Mutating a minibinder against a DUF292-domain-containing protein

The target was a DUF292-domain-containing protein from Agaricomycotina.

Target sequence: MIPWNAAKAKYTDRLSVQRLKTLQQKKEAQAKAARREIATLLERGKEETSRIKVEALINEDIYTELLELLELYCELLLARFGLLDQNTREPDPGISESVYSIIHAAPRTEIKELHVLREILMHKYGRDFALAAIENRDNCVSERTVRKLVTHPPSSELVDAYLVEIAKGYGISWTLGKTSDGDSPVVNTPTEGLNDNVDTVQSTAEKEVQGNQDMPNPSASNSVGAGSPRTAKVDDLEALMKRFNALKQR

Starting binder sequence: SLEEELEEAISIRAGAFELMTEFHYPVINGEFDSVGVTEEEKEEFGSDLVDMYDYAEKRIEELSEELQ

Predicted complex (target, then binder):
């Protein structure tokens, strides 16, 4: 049995948040490039190729939505870390959705820090709890999370909706169903298939956070308070850096 | 000044986070184990690192409120 290490849980959670943000940014950039490629294919009349690429794009957008949700859960654990740090057999209701969802969904990601966090949570609450979360017993995992894990192909209605929005966004003269030789009478309305995926793209764009991207550059060296060139905490950080380097040089 | 203290706290948070990033991988990869760093030493360092980050984050919150 691995004893609870609150510090390791906390720094692993913070690293997981950063990794989730970085991966979301990468996936969003890739999605933009894919939309542009699909637009070019539509402009050249390559509709069948475009549909195949849209299916892949939809799946990547769903994965990006999962990453966004997992980041939210990791942030909730940090914000409510006192609840996580309690010596209880089950997570407090204020964090339980986060704990269940991370244990259940983290294996779908390539983020090593999130897998470590998952193991920490599983060891904290024990084998029976962990198995219940893994198996989604009694629907203990949030439906929001479970929906992002669905693996069947996107509907043709959703693919059509993506193509329409891409064509509209790039000003491409393309009409749904025209190349299907007049089977257009059967074209159902695609309106139901758009809501979750389109909104997720916008939400992802708004979550770009630069909290630790600030360049703490030139102000530190001037007009320092006269009584002290640095606070004791700055000196403590330098001491930590020296300890780290000493550990590395063993 | 309050602005100077805020800038310093932000710098400390960034330094602590960078150290977390550099510390995490040798822990996972077993590199510290291969050179004889004990579990106790890793736990002590990790705890001090988290405490530094948490201190800086709290200071940033306090100073940001005072500067409003």
């Amino acid at each position: 049995m691995i004893p609870w290490n609150a510090a390791k849980a906390k720094y692993t959670d913070r690293l997981s948040v950063q990794r989730l943000k970085t991966l979301q940014q990468k996936k969003e950039a890739q999605a933009k490039a894919a939309r542009r490629e699909i637009a070019t294919l539509l402009e050249r009349g390559k509709e069948e190729t475009s549909r195949i690429k849209v299916e892949a794009l939809i799946n990547e957008d769903i994965y990006t939505e999962l990453l966004e949700l997992l980041e939210l859960y990791c942030e909730l654990l940090l914000a409510r870390f006192g609840l996580l740090d309690q010596n209880t057999r089950e997570p407090d209701p204020g964090i339980s959705e986060s704990v269940y969802s991370i244990i259940h969904a983290a294996p779908r990601t390539e983020i090593k820090e999130l897998h470590v966090l998952r193991e920490i949570l599983m060891h904290k609450y024990g084998r029976d709890f962990a198995l219940a979360a893994i198996e989604n017993r009694d629907n203990c995992v949030s439906e929001r999370t479970v929906r992002k894990l669905v693996t069947h192909p996107p509907s043709s209605e959703l693919v059509d909706a993506y193509l329409v929005e891409i064509a509209k966004g790039y000003g491409i003269s393309w009409t749904l169903g025209k190349t299907s030789d007049g089977d257009s009478p059967v074209v159902n309305t695609p309106t139901e298939g758009l809501n979750d995926n389109v909104d997720t793209v916008q939400s992802t764009a708004e979550k770009e956070v630069q909290g630790n991207q600030d360049m703490p550059n030139p102000s530190a060296s001037n007009s320092v308070g006269a009584g002290s060139p640095r606070t004791a905490k700055v000196d403590d950080l330098e001491a930590l850096m020296k300890r780290f380097n000493a550990l590395k040089q063993r | 000044s309050l602005e100077e203290e805020l800038e310093e706290a932000i710098s400390i948070r960034a330094g602590a986070f960078e150290l977390m990033t550099e510390f995490h991988y040798p822990v996972i990869n077993g590199e510290f184990d291969s050179v004889g760093v004990t579990e106790e030493e890793k736990e002590e360092f990790g705890s001090d690192l988290v405490d530094m980050y948490d201190y800086a984050e709290k200071r940033i919150e306090e100073l940001s409120e005072e500067l409003q």

All structures and effects reported here were computed, not measured.

Judged against the starting design, the first parent, E22K+H24F conferred greatly diminished predicted binding. Binder H24 had rested against target L15 and E113, whereas F24 met target F244 in a different pose, and K22 lost the contact E22 had made with F244. The rearrangement may have mattered more than either side chain itself.

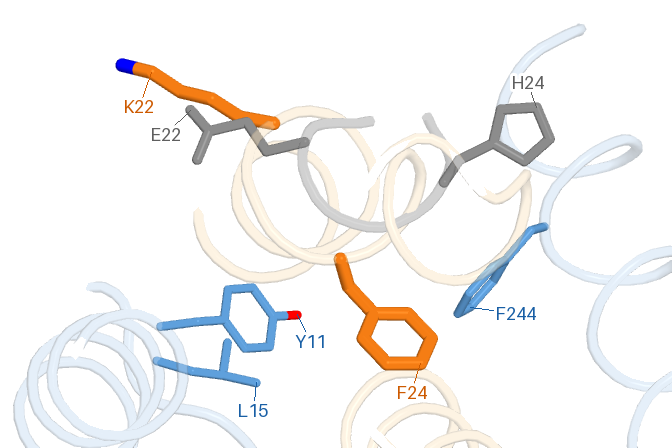
H24F and E22K near target Y11, L15 and F244, with the old binder laid onto the new pose, old side chains gray, new ones orange and target residues blue. Dashes in these pictures mark polar contacts in a single prediction; a bond that most other predictions lack is treated as absent in the text.

Relative to the parent, M52F+K58A made an about equivalent binder in the prediction and was not kept. Binder F52 retained methionine's contacts with target D236 and L240 and added L237, with no evident benefit. Position 58 made no lasting contact as either lysine or alanine.

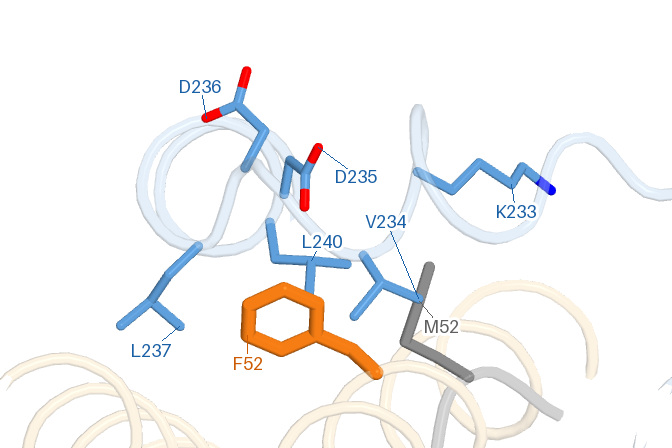
M52F beside target D236, L237 and L240.

Predicted affinity for the F17E+G36D mutant went down sharply. Binder F17 had lain against target R14, L15 and Q18, but E17 only grazed the latter two. D36 preserved the backbone hydrogen bond to target R250, although neighboring binder V37 lost its contact there. Trading a broad nonpolar ring for a charge plausibly hurt, but the loop mutation may have contributed.

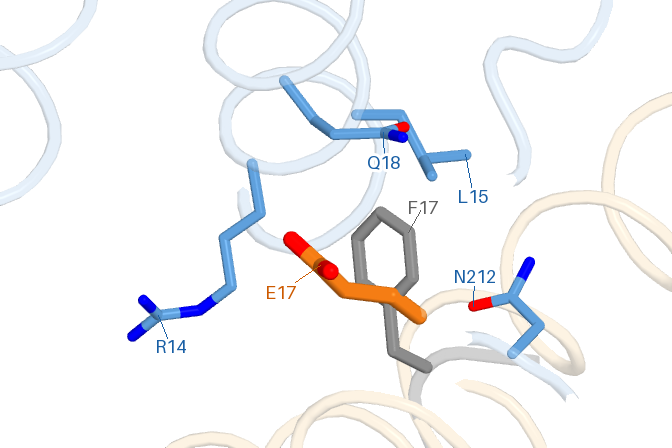
F17E beside target R14, L15 and Q18.

V35S+E43D was expected to make binding inferior to the parent's. Binder S35 still touched target R250, and D43 hydrogen-bonded to target N5, which E43 had simply leaned on. The cost may have arisen elsewhere, since binder F32 left target F244 and binder E57 lost its salt bridge to target R14.

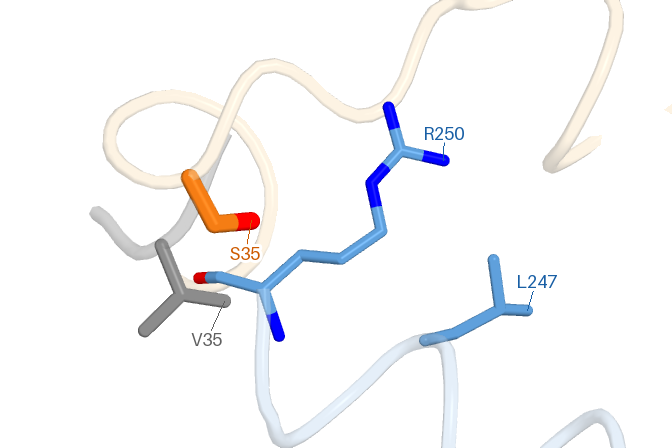
V35S near target L247 and R250.

Judged against the parent, still the starting design, E22K+Y55R conferred improved predicted binding. Binder K22 lay against target F244 as glutamate had, probably through the carbon stem that both possess. Binder Y55 had contacted target K233, while R55 only brushed R230, A232 and D236. These contacts did not explain the gain. The mutant became the parent.

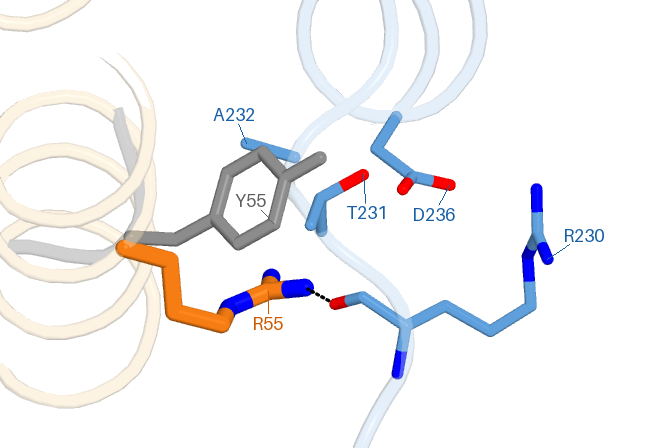
Y55R near target R230, A232 and D236, with the old binder laid onto the new pose.

Relative to this parent, E8R+Y53E+E62L made a poorer predicted binder. Binder R8 gave up the contact with target V234, and L62 lost a faint one with target V224 and G225. E53 stayed against target R14 and added a salt bridge, but that attractive charge pair was evidently not enough to carry the combination.

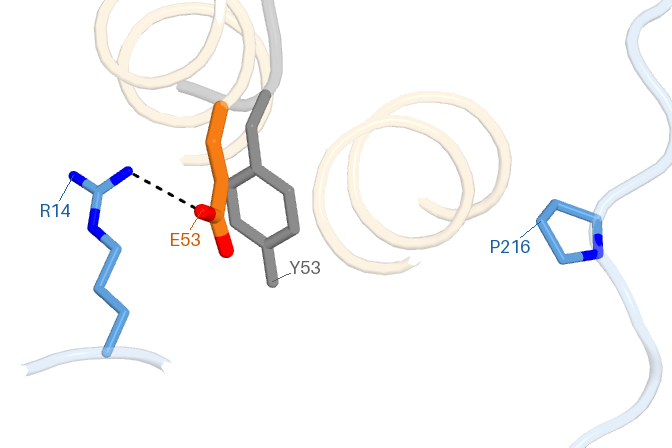
Y53E near target R14 and P216.

Predicted affinity for F23L+H24F+M52F went up, and this mutant became the parent. Binder L23 still spanned target Y11 and F244. F24 kept histidine's contacts with target L15, E113 and V116 and added Y11 and T12, while F52 added target A232 to D236, L237 and L240. Broader nonpolar coverage probably helped, though no mutation was isolated. H24F and M52F had each fared differently before, suggesting that their value depended on the surrounding sequence.

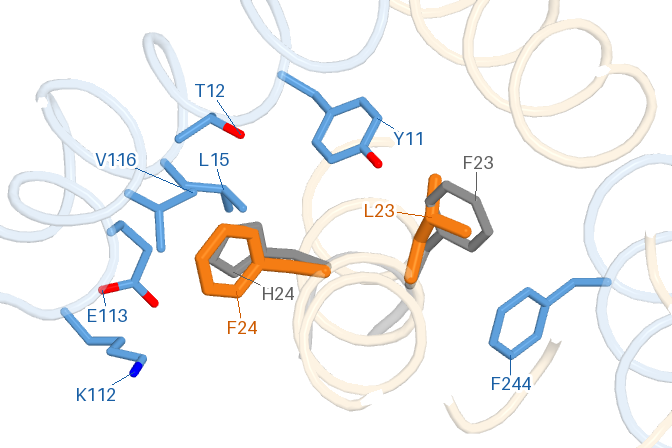
H24F and F23L among target Y11, T12, L15, E113, V116 and F244.

In modelled binding, I28V+F45H was far inferior to the parent. Binder I28 had touched target K112 and V116, and F45 had nestled among target L240, R243, F244 and L247. The mutant could not be placed reliably, so its contacts were unknown. A polar histidine may have suited that largely hydrophobic patch poorly, and the shorter valine may have added to the loss.

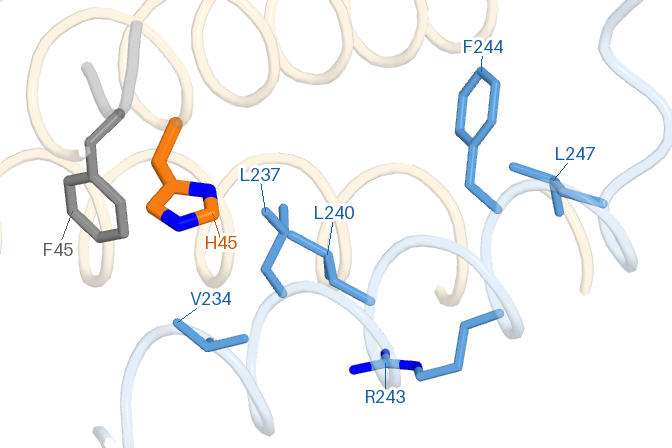
F45H with target L240, R243, F244 and L247.

Compared with the parent, V35T+D48I conferred much weaker predicted binding. Binder V35 had rested on target R250, and D48 had formed a salt bridge with target R243. Again no trustworthy pose emerged. Isoleucine cannot form that bridge, which offered a plausible but unproven explanation.

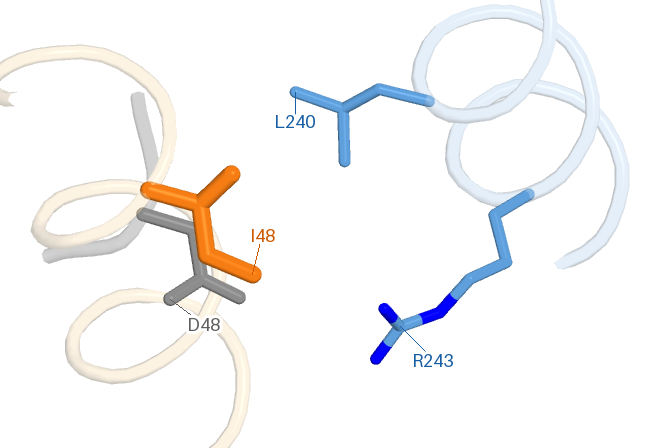
D48I with target L240 and R243.

Relative to the parent, P26A+K58A made a better predicted binder, and both mutations were carried forward. Binder P26 had made no stable contact, whereas A26 reached target F244; position 58 remained off the interface. Binder F24 also gained target K112, while binder I28 lost target V116. Alanine restores the backbone amide hydrogen that proline lacks, which may have steadied the first helix, but P26A was never tested alone.

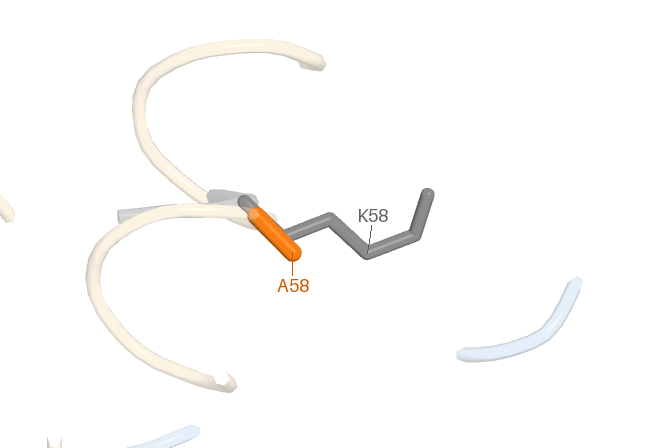
K58A, with no target residue close enough to be drawn.

Predicted affinity for E44Q+F45R went down from that of the new parent. Binder Q44 lost a slight contact with target R243. R45 left the site formed by target L240, R243, F244 and L247 and merely skimmed K233 and V234. The pose shifted, bringing binder E5 to target L247 and R250 and pulling binder I12 off target A232, K233 and V234. As with histidine, a polar replacement for F45 seemed a poor match.

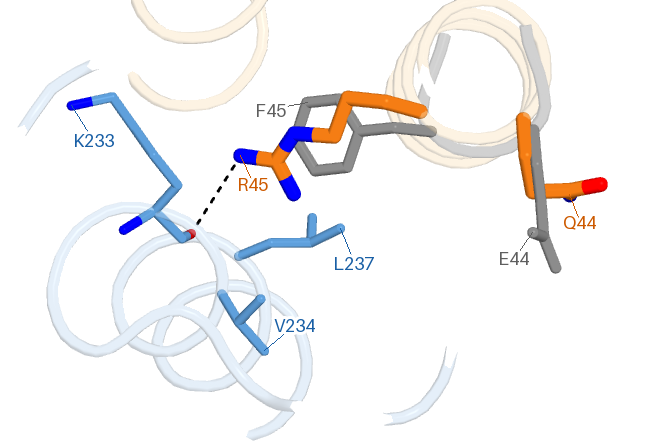
F45R and E44Q near target K233, V234 and L237, with the old binder laid onto the new pose.

F17Y+V37L+E57K was expected to leave the binder inferior to the parent. Binder Y17 kept the contacts with target L15 and Q18, but position 37 moved from target L247 and R250 to M241 as the pose shifted, and binder I12 again lost its partners. K57 replaced a salt bridge to target R14 with a nearby like charge, so repulsion may have contributed.

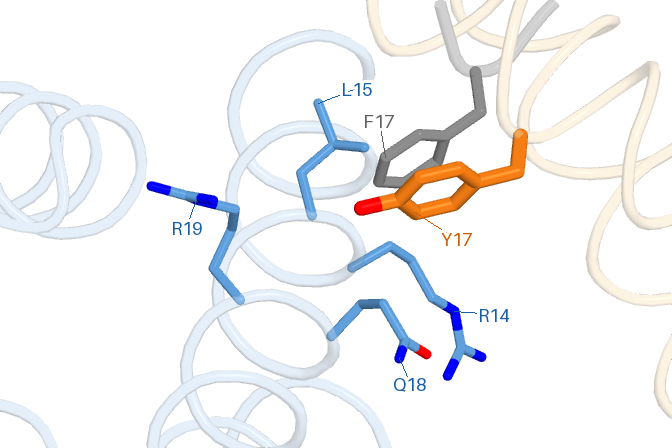
F17Y beside target R14, L15, Q18 and R19.

Judged against the parent, F24T+L49Y+E57Q conferred severely diminished predicted binding. Of the broad target surface under binder F24, the small T24 retained only L15, and Q57 lost the salt bridge to target R14. Y49 engaged target L240 more fully than leucine had, but binder F45 lost that same partner, perhaps crowded out by the added ring.

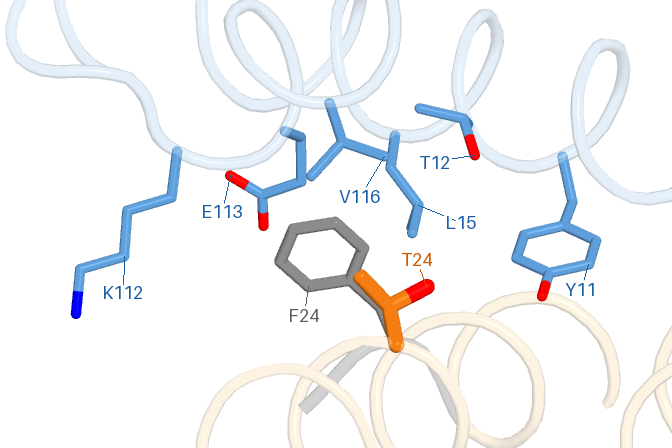
F24T with target Y11, T12, L15, K112, E113 and V116.

Relative to the parent, L19Y+M20I+Y53E made a much poorer binder in the prediction. Binder L19 had fitted against target L240, M241 and F244, whereas Y19 met D236 in a shifted pose. I20 kept target Y11 but lost R14, with which E53 again formed a salt bridge. Tyrosine may have been too bulky for the leucine's site, although the three effects could not be separated.

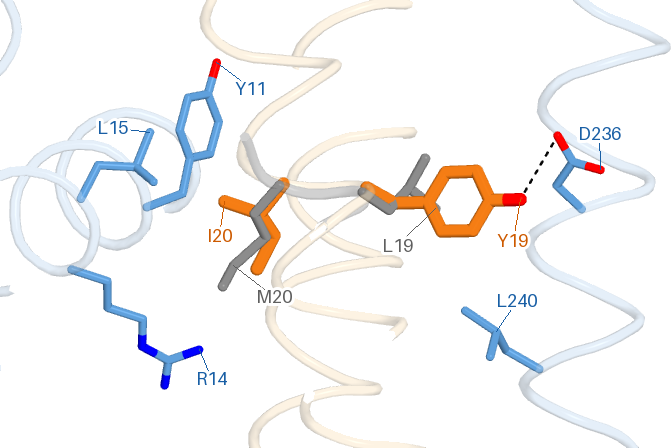
L19Y and M20I near target Y11, R14, D236 and L240, with the old binder laid onto the new pose.

Predicted affinity for V50D+R55E stayed about the same, and the parent was retained. Binder D50 contacted target K10 and Y11 as valine had, its charge perhaps accommodated by the lysine. E55 lost arginine's hydrogen bond to the backbone of target R230 and only brushed R230 and A232. Either both mutations mattered little or their effects cancelled.

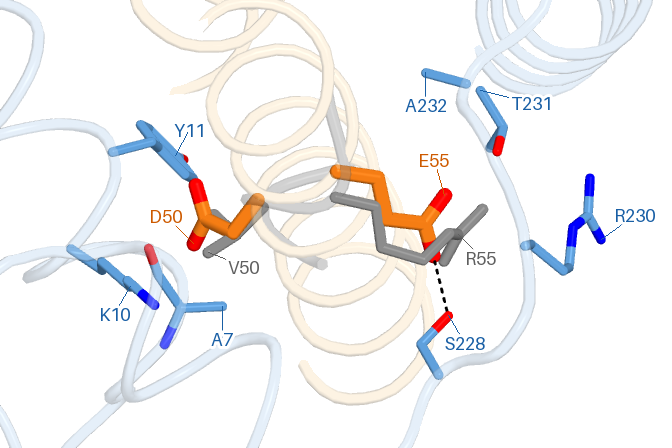
V50D and R55E near target K10, Y11, R230 and A232.

The best design carried E22K+F23L+H24F+P26A+M52F+Y55R+K58A and was predicted to bind far better than the start.

Final binder sequence: SLEEELEEAISIRAGAFELMTKLFYAVINGEFDSVGVTEEEKEEFGSDLVDFYDRAEARIEELSEELQ

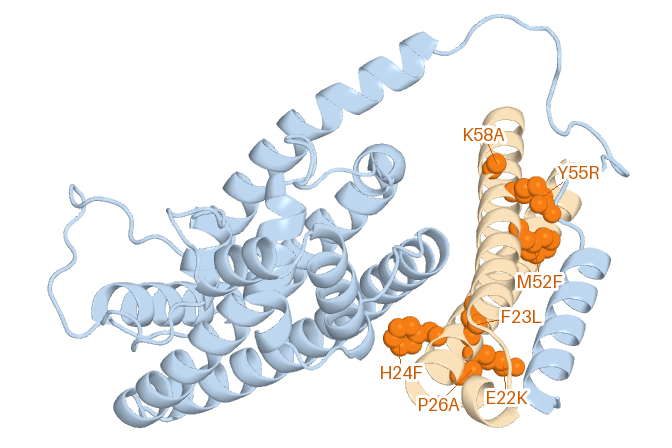
The final complex, with the target pale blue, the binder pale orange and side chains that differ from the start as orange spheres.

The predictions favored a binder that covered two target surfaces with nonpolar side chains, though every lesson came from combined mutations. Binder L19, A26, F32, F45 and F52 lined the target helix around L240 and F244. Binder F17, M20 and F24 covered the region around target Y11 and L15, and binder L23 joined the two. Alongside these, the favored designs kept acidic binder D48 against target R243 and binder D54 and E57 against target R14.

The predictions disfavored combinations that put polar or charged residues in place of binder F17, F24 or F45, enlarged L19, or removed the acid at 48 or 57. Binder positions 50 and 55 appeared more tolerant. Overall, they favored extending hydrophobic contact while preserving the pose and the existing salt bridges.